Minibinder trials on the Tenacibaculum lipocalin-like domain

The surface covered by the binder is a stretch of neighbouring strands on the target, flanked by loops and one short helix. It mixes nonpolar side chains with acidic, basic and polar ones, so a binder needs both greasy contacts and well-placed polar groups. The target is a lipocalin-like domain-containing protein from Tenacibaculum, and the binder is a small helical protein with an extended N-terminal segment. All structures and all verdicts on binding below were computed; none was measured in a laboratory.

Target sequence: MKKLKTLGVLLICLIVNISCSDNDSNVELSDKQNLTKKTWTFDKFKFLDSSNNNGKYTSEDFQNKVNTLYNSLTMEFNDSGKGTLKSNSSQLIKNFTWKLTDNKLEMTLPNPNEATDDVVTYNITINNSQLALTMTEELVIFINGDELNVRGLQYYK

Starting binder sequence: MYKVIGLSAYNPVLVIQFIEDVNAAKTEEELEEVLERYRRVFLRLGGSEKEFEEIKKTVIAERN

The predicted pose of the binder on its target:
């Protein structure tokens, strides 16, 4: 890499930074900045599919079940790559680590007693007031004792 | 007061469901079915038998 090419990139970045005022930068936060700026409270679940439903339950049945389970769930994302997931209704807390690459969010739930990590991957869309997590893998839930796999969108506010 | 549950392989949604289904069981046979159902899932998702037994004891002790 030549000194001239590096200097050219630096000048372009500096010009862009100089033309943006600190007051104006508050309007257009990066996805990472939006993630880490607030506590995200679960809003609603939108059903996409289930690999094993076989026509038994409606999308509304899945949405009602997941909405009930998540109803008090919050997430905090720390700049250090750590985070905290809490359920106020069940008084549970779970620590995780996370990595955001473009729109792909990877959340890792460490397993101190086993070699297997739980890595959950989402595609995200985010602004200052809404986080939408599109699930890439199914969750296991139970409806009336039936074990079901479900995938959907999780909305947080 | 938040309680950190030691089921390291899992998000809280299975634990919440486990609590609900234990509380809803009306007979010992129903309770045993619930306990075995969740044991299988927790182990499949990477939990250990010891972790499940600890969670189970907590959930049963706080049962309504």

In the starting model, the binder's N-terminal segment ran beside target residues K86 to I93, with Y2 against K86, N88, Q91 and I93, and K3 pairing backbone to backbone with Q91 and I93. The binder's first helix put V13 on the target's L69 and Y70, and its second helix set R37, Y38 and V41 against F142, with R44 in a salt bridge to E147. Each trial changed the working design, meaning the best design so far, and was compared with it.

1. Trial 1 combined two replacements, V13E and R37L. In the working design, V13 in the first helix packed against the target's L69 and Y70, while R37 in the second helix lay on F142. The modelled interface deteriorated severely, and the working design was kept. No placement of the variant was reliable enough to read new contacts from. A likely reason is that V13E put a charged side chain where a nonpolar one had met L69.

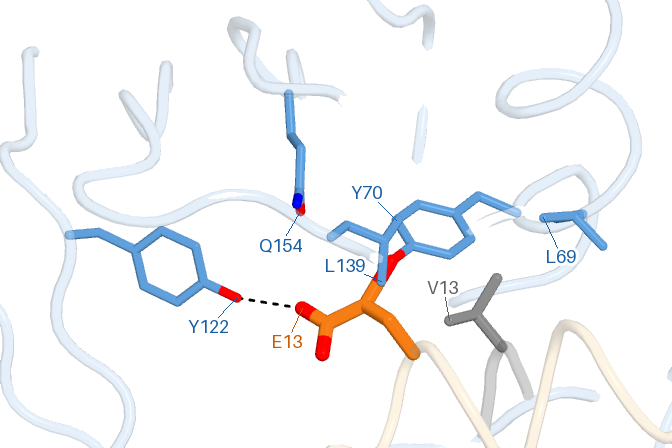
Close-up of V13E, with the old side chain in gray, the new one in orange and target residues L69, Y70, Y122, L139 and Q154 in blue. In every panel, a dashed line is a polar contact in that particular model; the description keeps to bonds found in a majority of the models.

2. Trial 2 paired Y2R with I16A. The binder's Y2 had packed on the target's K86, N88, Q91 and I93, with a hydrogen bond to N88; I16, in the first helix, had packed on L69 and S87. The pair was predicted to be strongly advantageous and became the working design. R2 now formed a salt bridge with the target's D49 and packed on E138 and R151, while A16 rested on S89 and S90. Binder residues K3 and V4 gained contacts with E137 and E138, and the backbone of S8 bonded to D118. Arginine's positive charge probably suits this acidic neighbourhood, despite the like charge of R151, but the two replacements were not separated.

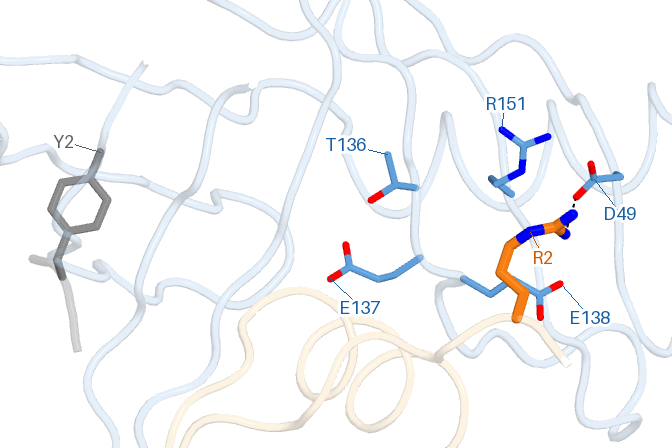
Close-up of Y2R, the old binder laid onto the new pose, with target residues D49, T136, E137, E138 and R151.

3. Trial 3 brought in E20L and R63K. E20, in the binder's first helix, had made a salt bridge with the target's K65; R63, in the third helix, had no steady contact with the target. The double variant outperformed the working design in silico by a clear margin and replaced it. L20 only grazed T68 and L69, and K63 still touched nothing steadily. These contacts do not explain the gain, since a salt bridge was given up for very little visible packing.

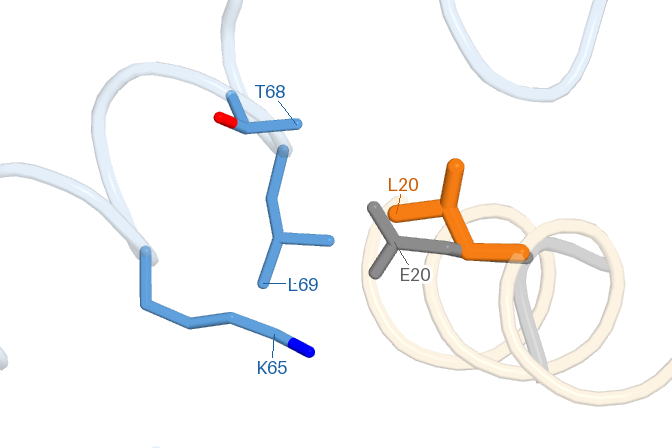
Close-up of E20L, with target residues K65, T68 and L69.

4. Trial 4 tested I5R together with L20Q. The binder's I5 packed on the target's E137, E138 and L139 and paired with E138 through the backbone, whereas L20 made only slight contact with T68 and L69. Predicted affinity was far lower, so the working design stayed. R5 had no lasting contact, Q20 lightly touched K65, T68 and L69, and the binder's S8 lost its packing on D118. The charged R5 was probably a poor substitute for isoleucine beside L139, even with acidic residues nearby.

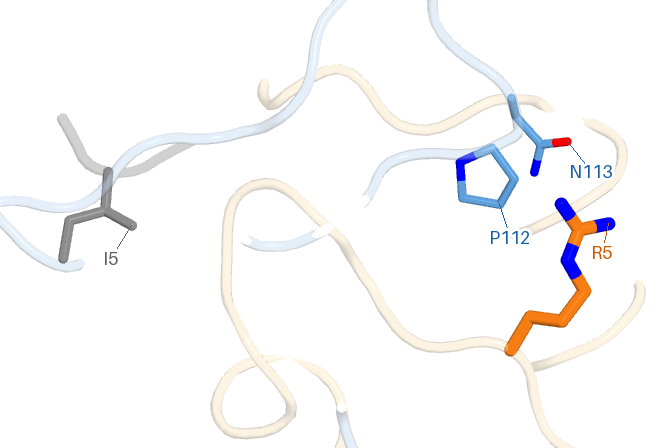
Close-up of I5R, the old binder laid onto the new pose, with target residues P112 and N113.

5. Trial 5 made the replacements R2S and K3V. In the working design R2 now had only a light contact with the target's E138, while K3 packed on E137 and paired with E138 through the backbone. The result was predicted to be heavily damaging, and the pair was dropped. Neither S2 nor V3 held a steady contact, and the binder shifted on the target. I5 lost its backbone pairing with E138, and Y10 its hydrogen bond to the backbone of V140. Removing two positive charges from an acidic stretch is a plausible cause.

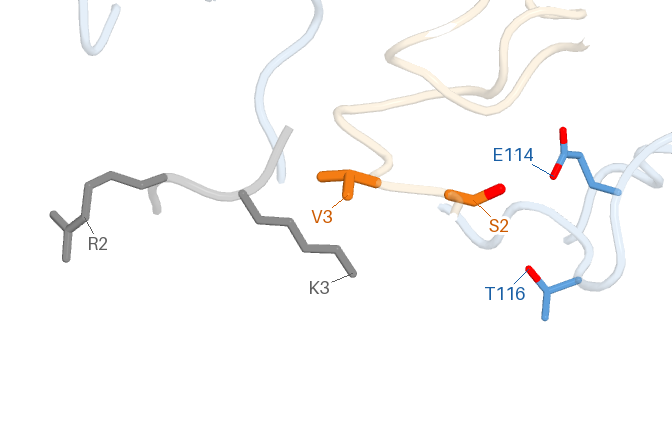
Close-up of R2S and K3V, the old binder laid onto the new pose, with target residues E114 and T116.

6. Trial 6 joined Y10H to G46P. Y10, in the binder's first helix, packed on the target's L139 and V140, and its side chain bonded to the backbone of V140; G46, in a loop, just reached N113. The variant underperformed in silico and was not carried forward. H10 packed on N111 instead, and P46 had no steady contact. Although the binder's V4, I5 and L7 gained contacts with V140, S8 lost its hydrogen bonds to D118. Histidine's smaller, more polar ring probably suits L139 and V140 less well than tyrosine's.

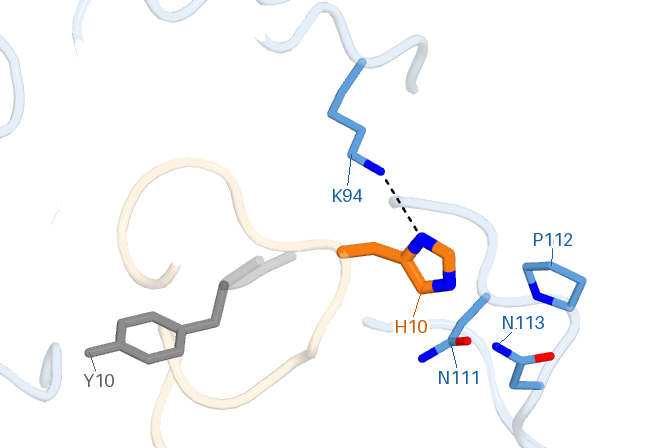
Close-up of Y10H, the old binder laid onto the new pose, with target residues K94, N111, P112 and N113.

7. Trial 7 carried K3F and G46L. The binder's K3 packed on the target's E137 and paired with the backbone of E138, and G46 had a marginal contact with N113. The modelled interface was much worse, leaving the working design in place. F3 found no steady partner, L46 still only brushed N113, and the pose moved. A salt bridge from the binder's D21 to K65 appeared, but I5 lost its pairing with E138 and S8 its hydrogen bonds to D118. Phenylalanine offers no positive charge to the acidic E137 and E138, which may have contributed.

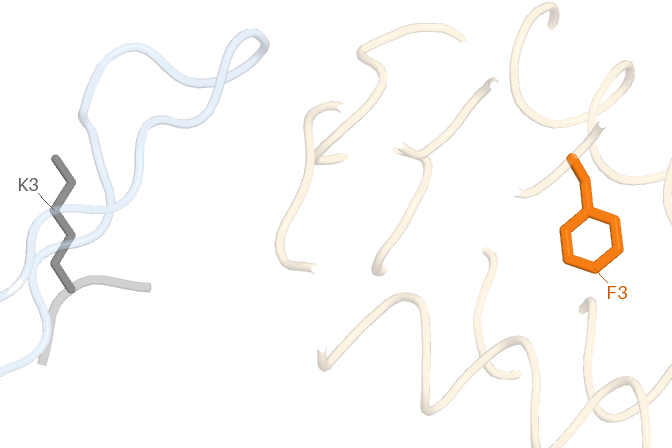
Close-up of K3F, the old binder laid onto the new pose, with no target residue close enough to be drawn.

8. Trial 8 introduced R2D and Q17T. R2 lightly touched the target's E138; Q17, in the binder's first helix, packed on L69 and I141, and its side chain bonded to the backbone of V140 and F142. Predicted affinity fell steeply, and neither replacement was retained. The model could not settle on a dependable pose, so the new contacts are unknown. R2D turned a positive charge into a negative one near acidic E138, a likely source of repulsion.

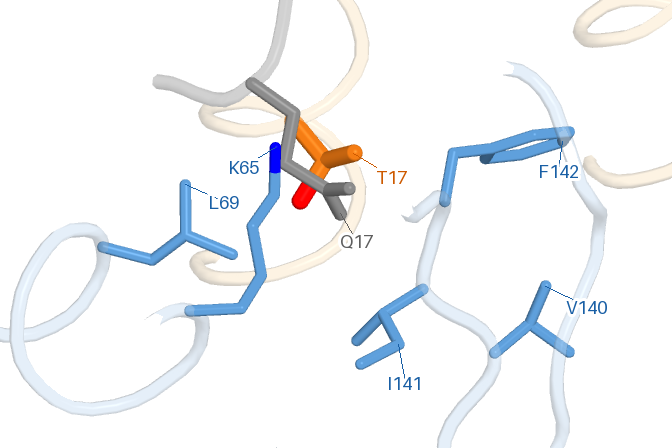
Close-up of Q17T, with target residues K65, L69, V140, I141 and F142.

9. Trial 9 held S8M and R37E. The binder's S8 packed on the target's L109 and D118, with its side chain bonding to D118 and to the backbone of P110, and its own backbone also bonding to D118. R37 packed on F142. The double variant was predicted to be very damaging, and the working design continued unchanged. M8 lost all steady contact; E37 stayed on F142 but sat near the like-charged E147. The pose shifted, and the binder's K3 and I5 lost their pairing with E138. Methionine cannot replace serine's side-chain hydrogen bonds, a probable part of the loss.

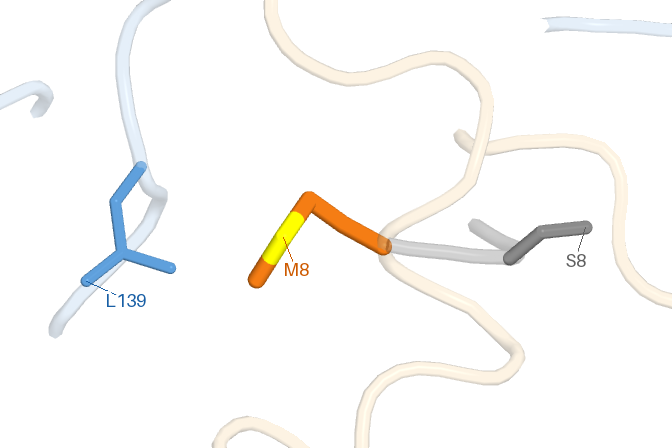
Close-up of S8M, the old binder laid onto the new pose, with target residue L139.

10. Trial 10 placed arginine at two positions, I5R and Y10R. I5 packed on the target's E137, E138 and L139 and paired with E138; Y10 packed on L139 and V140 and bonded to the backbone of V140. In silico the variant fell far behind the working design, which was kept. Both arginines made only faint contact with D118, the pose shifted, and the binder's K3 lost its pairing with E138. Charged side chains probably fit poorly where isoleucine and tyrosine had covered nonpolar L139.

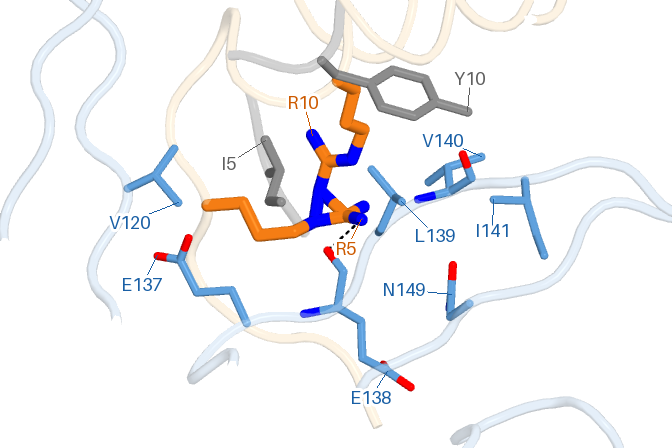
Close-up of I5R and Y10R, with target residues V120, E137, E138, L139, V140, I141 and N149.

11. Trial 11 combined R44H with G46K. R44, in the binder's second helix, formed a salt bridge with the target's E147, and G46 barely met N113. The modelled interface deteriorated greatly, so both replacements were set aside. H44 and K46 made no steady contacts. Further away, the binder's S8 lost its backbone hydrogen bond to D118, and Y10 no longer packed on L139. Histidine is shorter than arginine and mostly uncharged at neutral pH, so it would be a weaker partner for E147.

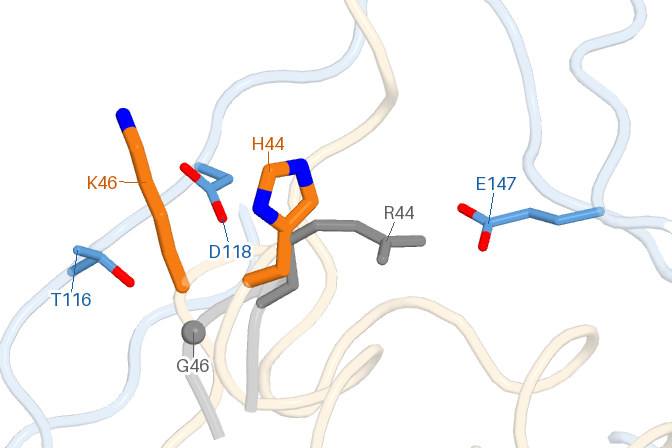
Close-up of G46K and R44H, with target residues T116, D118 and E147.

12. Trial 12 put Q17R beside I19T. The binder's Q17 packed on the target's L69 and I141 and bonded through its side chain to the backbone of V140 and F142; I19 had a slight contact with S89 and S90. The pair was predicted to be severely damaging, and the working design remained as before. No trustworthy pose emerged, so its contacts cannot be described. One possibility is that the full charge of R17 was unwelcome beside nonpolar L69 and I141.

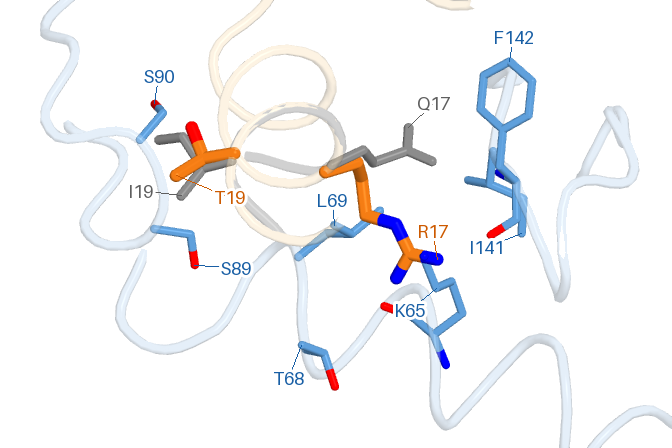
Close-up of Q17R and I19T, the variant laid onto the earlier design's pose, with target residues K65, T68, L69, S89, S90, I141 and F142.

13. Trial 13 tried I5Y and L20V. I5 packed on the target's E137, E138 and L139 and paired with E138, while L20 skimmed T68 and L69. Predicted affinity was much lower, and the variant was not adopted. Y5 nevertheless packed on V120 and L139 and paired with the backbone of E138 and V140, while V20 kept the light contacts of L20. The binder's S8 lost its backbone bond to D118, and Y10 moved from L139 to P112. The local contacts at position 5 do not explain the drop; the larger tyrosine may have disturbed its neighbours.

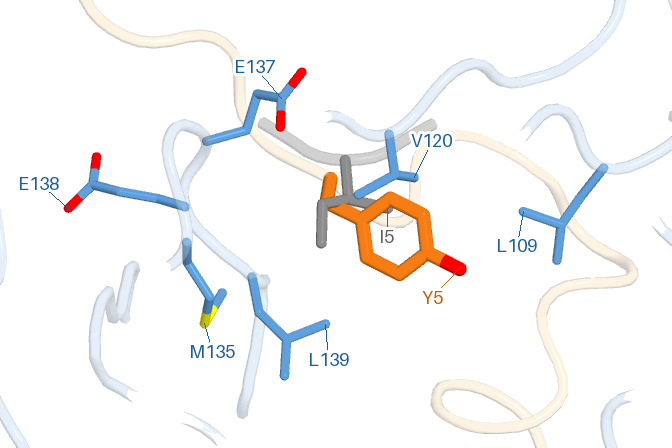
Close-up of I5Y, with target residues L109, V120, M135, E137, E138 and L139.

14. Trial 14 examined L7D and R37I. L7, at the start of the binder's first helix, had a slight contact with the target's D118, and R37 packed on F142. The outcome was a large predicted loss, and the working design was left alone. D7 had no steady contact, while I37 still packed on F142. The binder shifted: K3 and I5 lost their pairing with E138, and the backbone of S8 bonded to K94 instead of D118. Repulsion between D7 and the target's D118 is a reasonable suspicion.

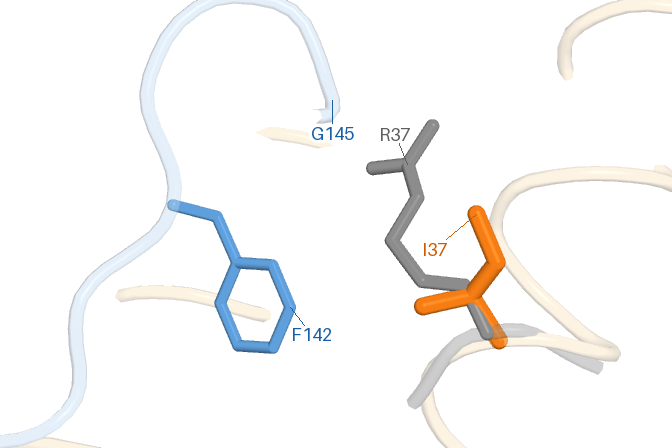
Close-up of R37I, with target residues F142 and G145.

15. Trial 15 set L7V next to S8F. The binder's L7 touched the target's D118 lightly; S8 packed on L109 and D118, and its side chain bonded to D118 and to the backbone of P110. The variant underperformed badly in silico and went no further. V7 and F8 each had only a weak contact with D118. The pose moved, with K3 and I5 losing their pairing with E138 and Y10 its packing on L139. Phenylalanine is bulkier than serine and cannot supply its side-chain hydrogen bonds, which probably hurt.

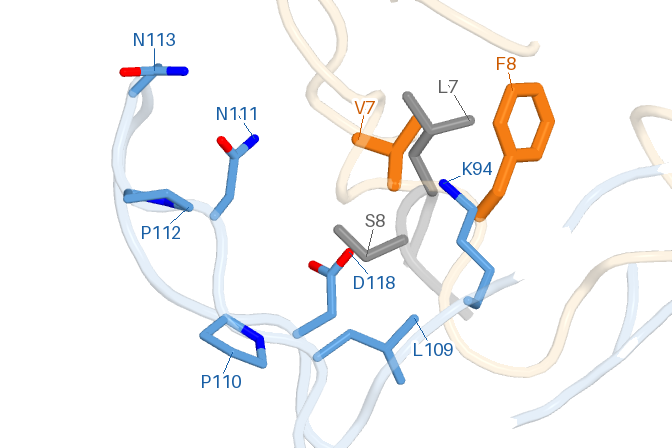
Close-up of S8F and L7V, with target residues K94, L109, P110, N111, P112, N113 and D118.

16. Trial 16 used alanine twice, in G46A and E51A. G46 made a faint contact with the target's N113, and E51, in the binder's third helix, had a hydrogen bond to the same residue. The modelled interface became far weaker, and the working design was retained. A46 touched E114 slightly and A51 only grazed N113. The binder's Y10 left L139 for K94 and P112, and S8 lost its side-chain bond to D118. Alanine's side chain cannot form the hydrogen bond that E51 had made, though this may be only part of the cause.

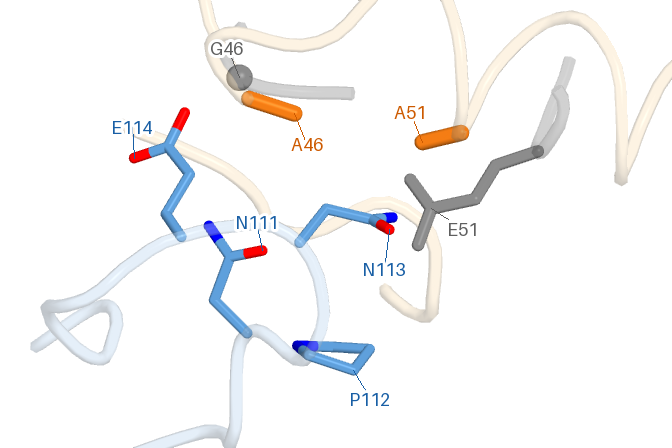
Close-up of G46A and E51A, with target residues N111, P112, N113 and E114.

17. Trial 17 combined N11L with V41L. N11, in the binder's first helix, hardly touched the target's L92, and V41, in the second, packed on F142. Together they were predicted to be advantageous, a clear gain, and both entered the working design. L11 now packed on L92, and L41 reached V140 as well as F142. The binder's V4 also gained packing on V140, and the backbone of L7 a hydrogen bond to D118. Leucine's nonpolar side chain probably suits these nonpolar partners, but the trial does not show which replacement mattered more.

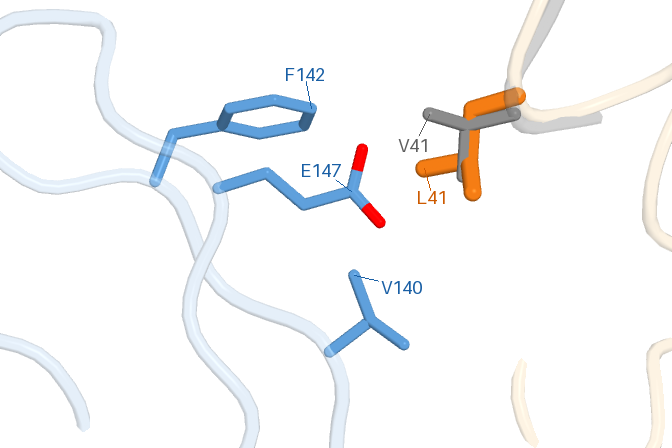
Close-up of V41L, with target residues V140, F142 and E147.

The design from trial 17 was the overall best, with a predicted interface far better than that of the starting binder. It carries Y2R, N11L, I16A, E20L, V41L and R63K.

Final binder sequence: MRKVIGLSAYLPVLVAQFILDVNAAKTEEELEEVLERYRRLFLRLGGSEKEFEEIKKTVIAEKN

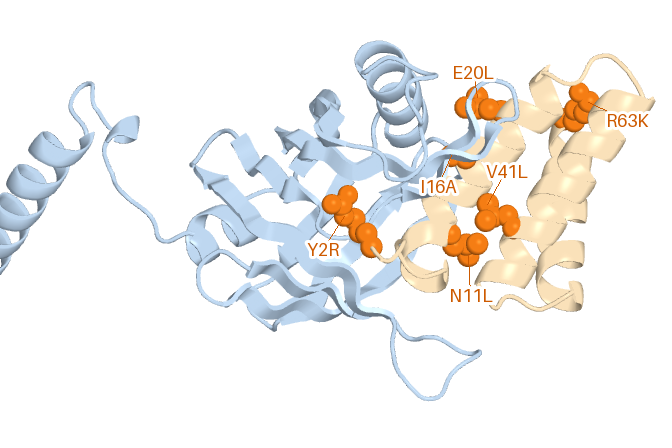
The whole final complex, with the target in pale blue, the binder in pale orange and the side chains that differ from the start as orange spheres.

What this target wants from a binder

The predictions favor an N-terminal segment that pairs with the target's E138 through K3 and I5. Positive charge suits the acidic surroundings: R2 meets D49 and E138, and K3 meets E137. Serine or aspartate at position 2, and valine or phenylalanine at position 3, appeared only in losing pairs. At position 5 isoleucine is favored; arginine lost twice, and tyrosine lost despite good local contacts.

In the first helix, a small hydrogen-bonding residue is favored at S8, facing D118 and P110, and a tyrosine at Y10, against L139 and V140. Nonpolar side chains suit L11 against L92 and V13 against L69, Y70 and L139. Q17 combines packing with hydrogen bonds to the backbone of V140 and F142, and neither threonine nor arginine was a successful substitute. In the second helix, L41 covers V140 and F142, while R44 answers E147.

The predictions advise against negative charge near E138 or D118, charged residues over L139, and bulky side chains at S8. Some cautions are weaker. Every replacement of G46 or R37 failed, but always alongside another change, and R37E and R37I even kept their contact with F142. The benefit of E20L with R63K also remains unexplained. Because all trials changed two positions at once, these preferences are best treated as hypotheses to test singly.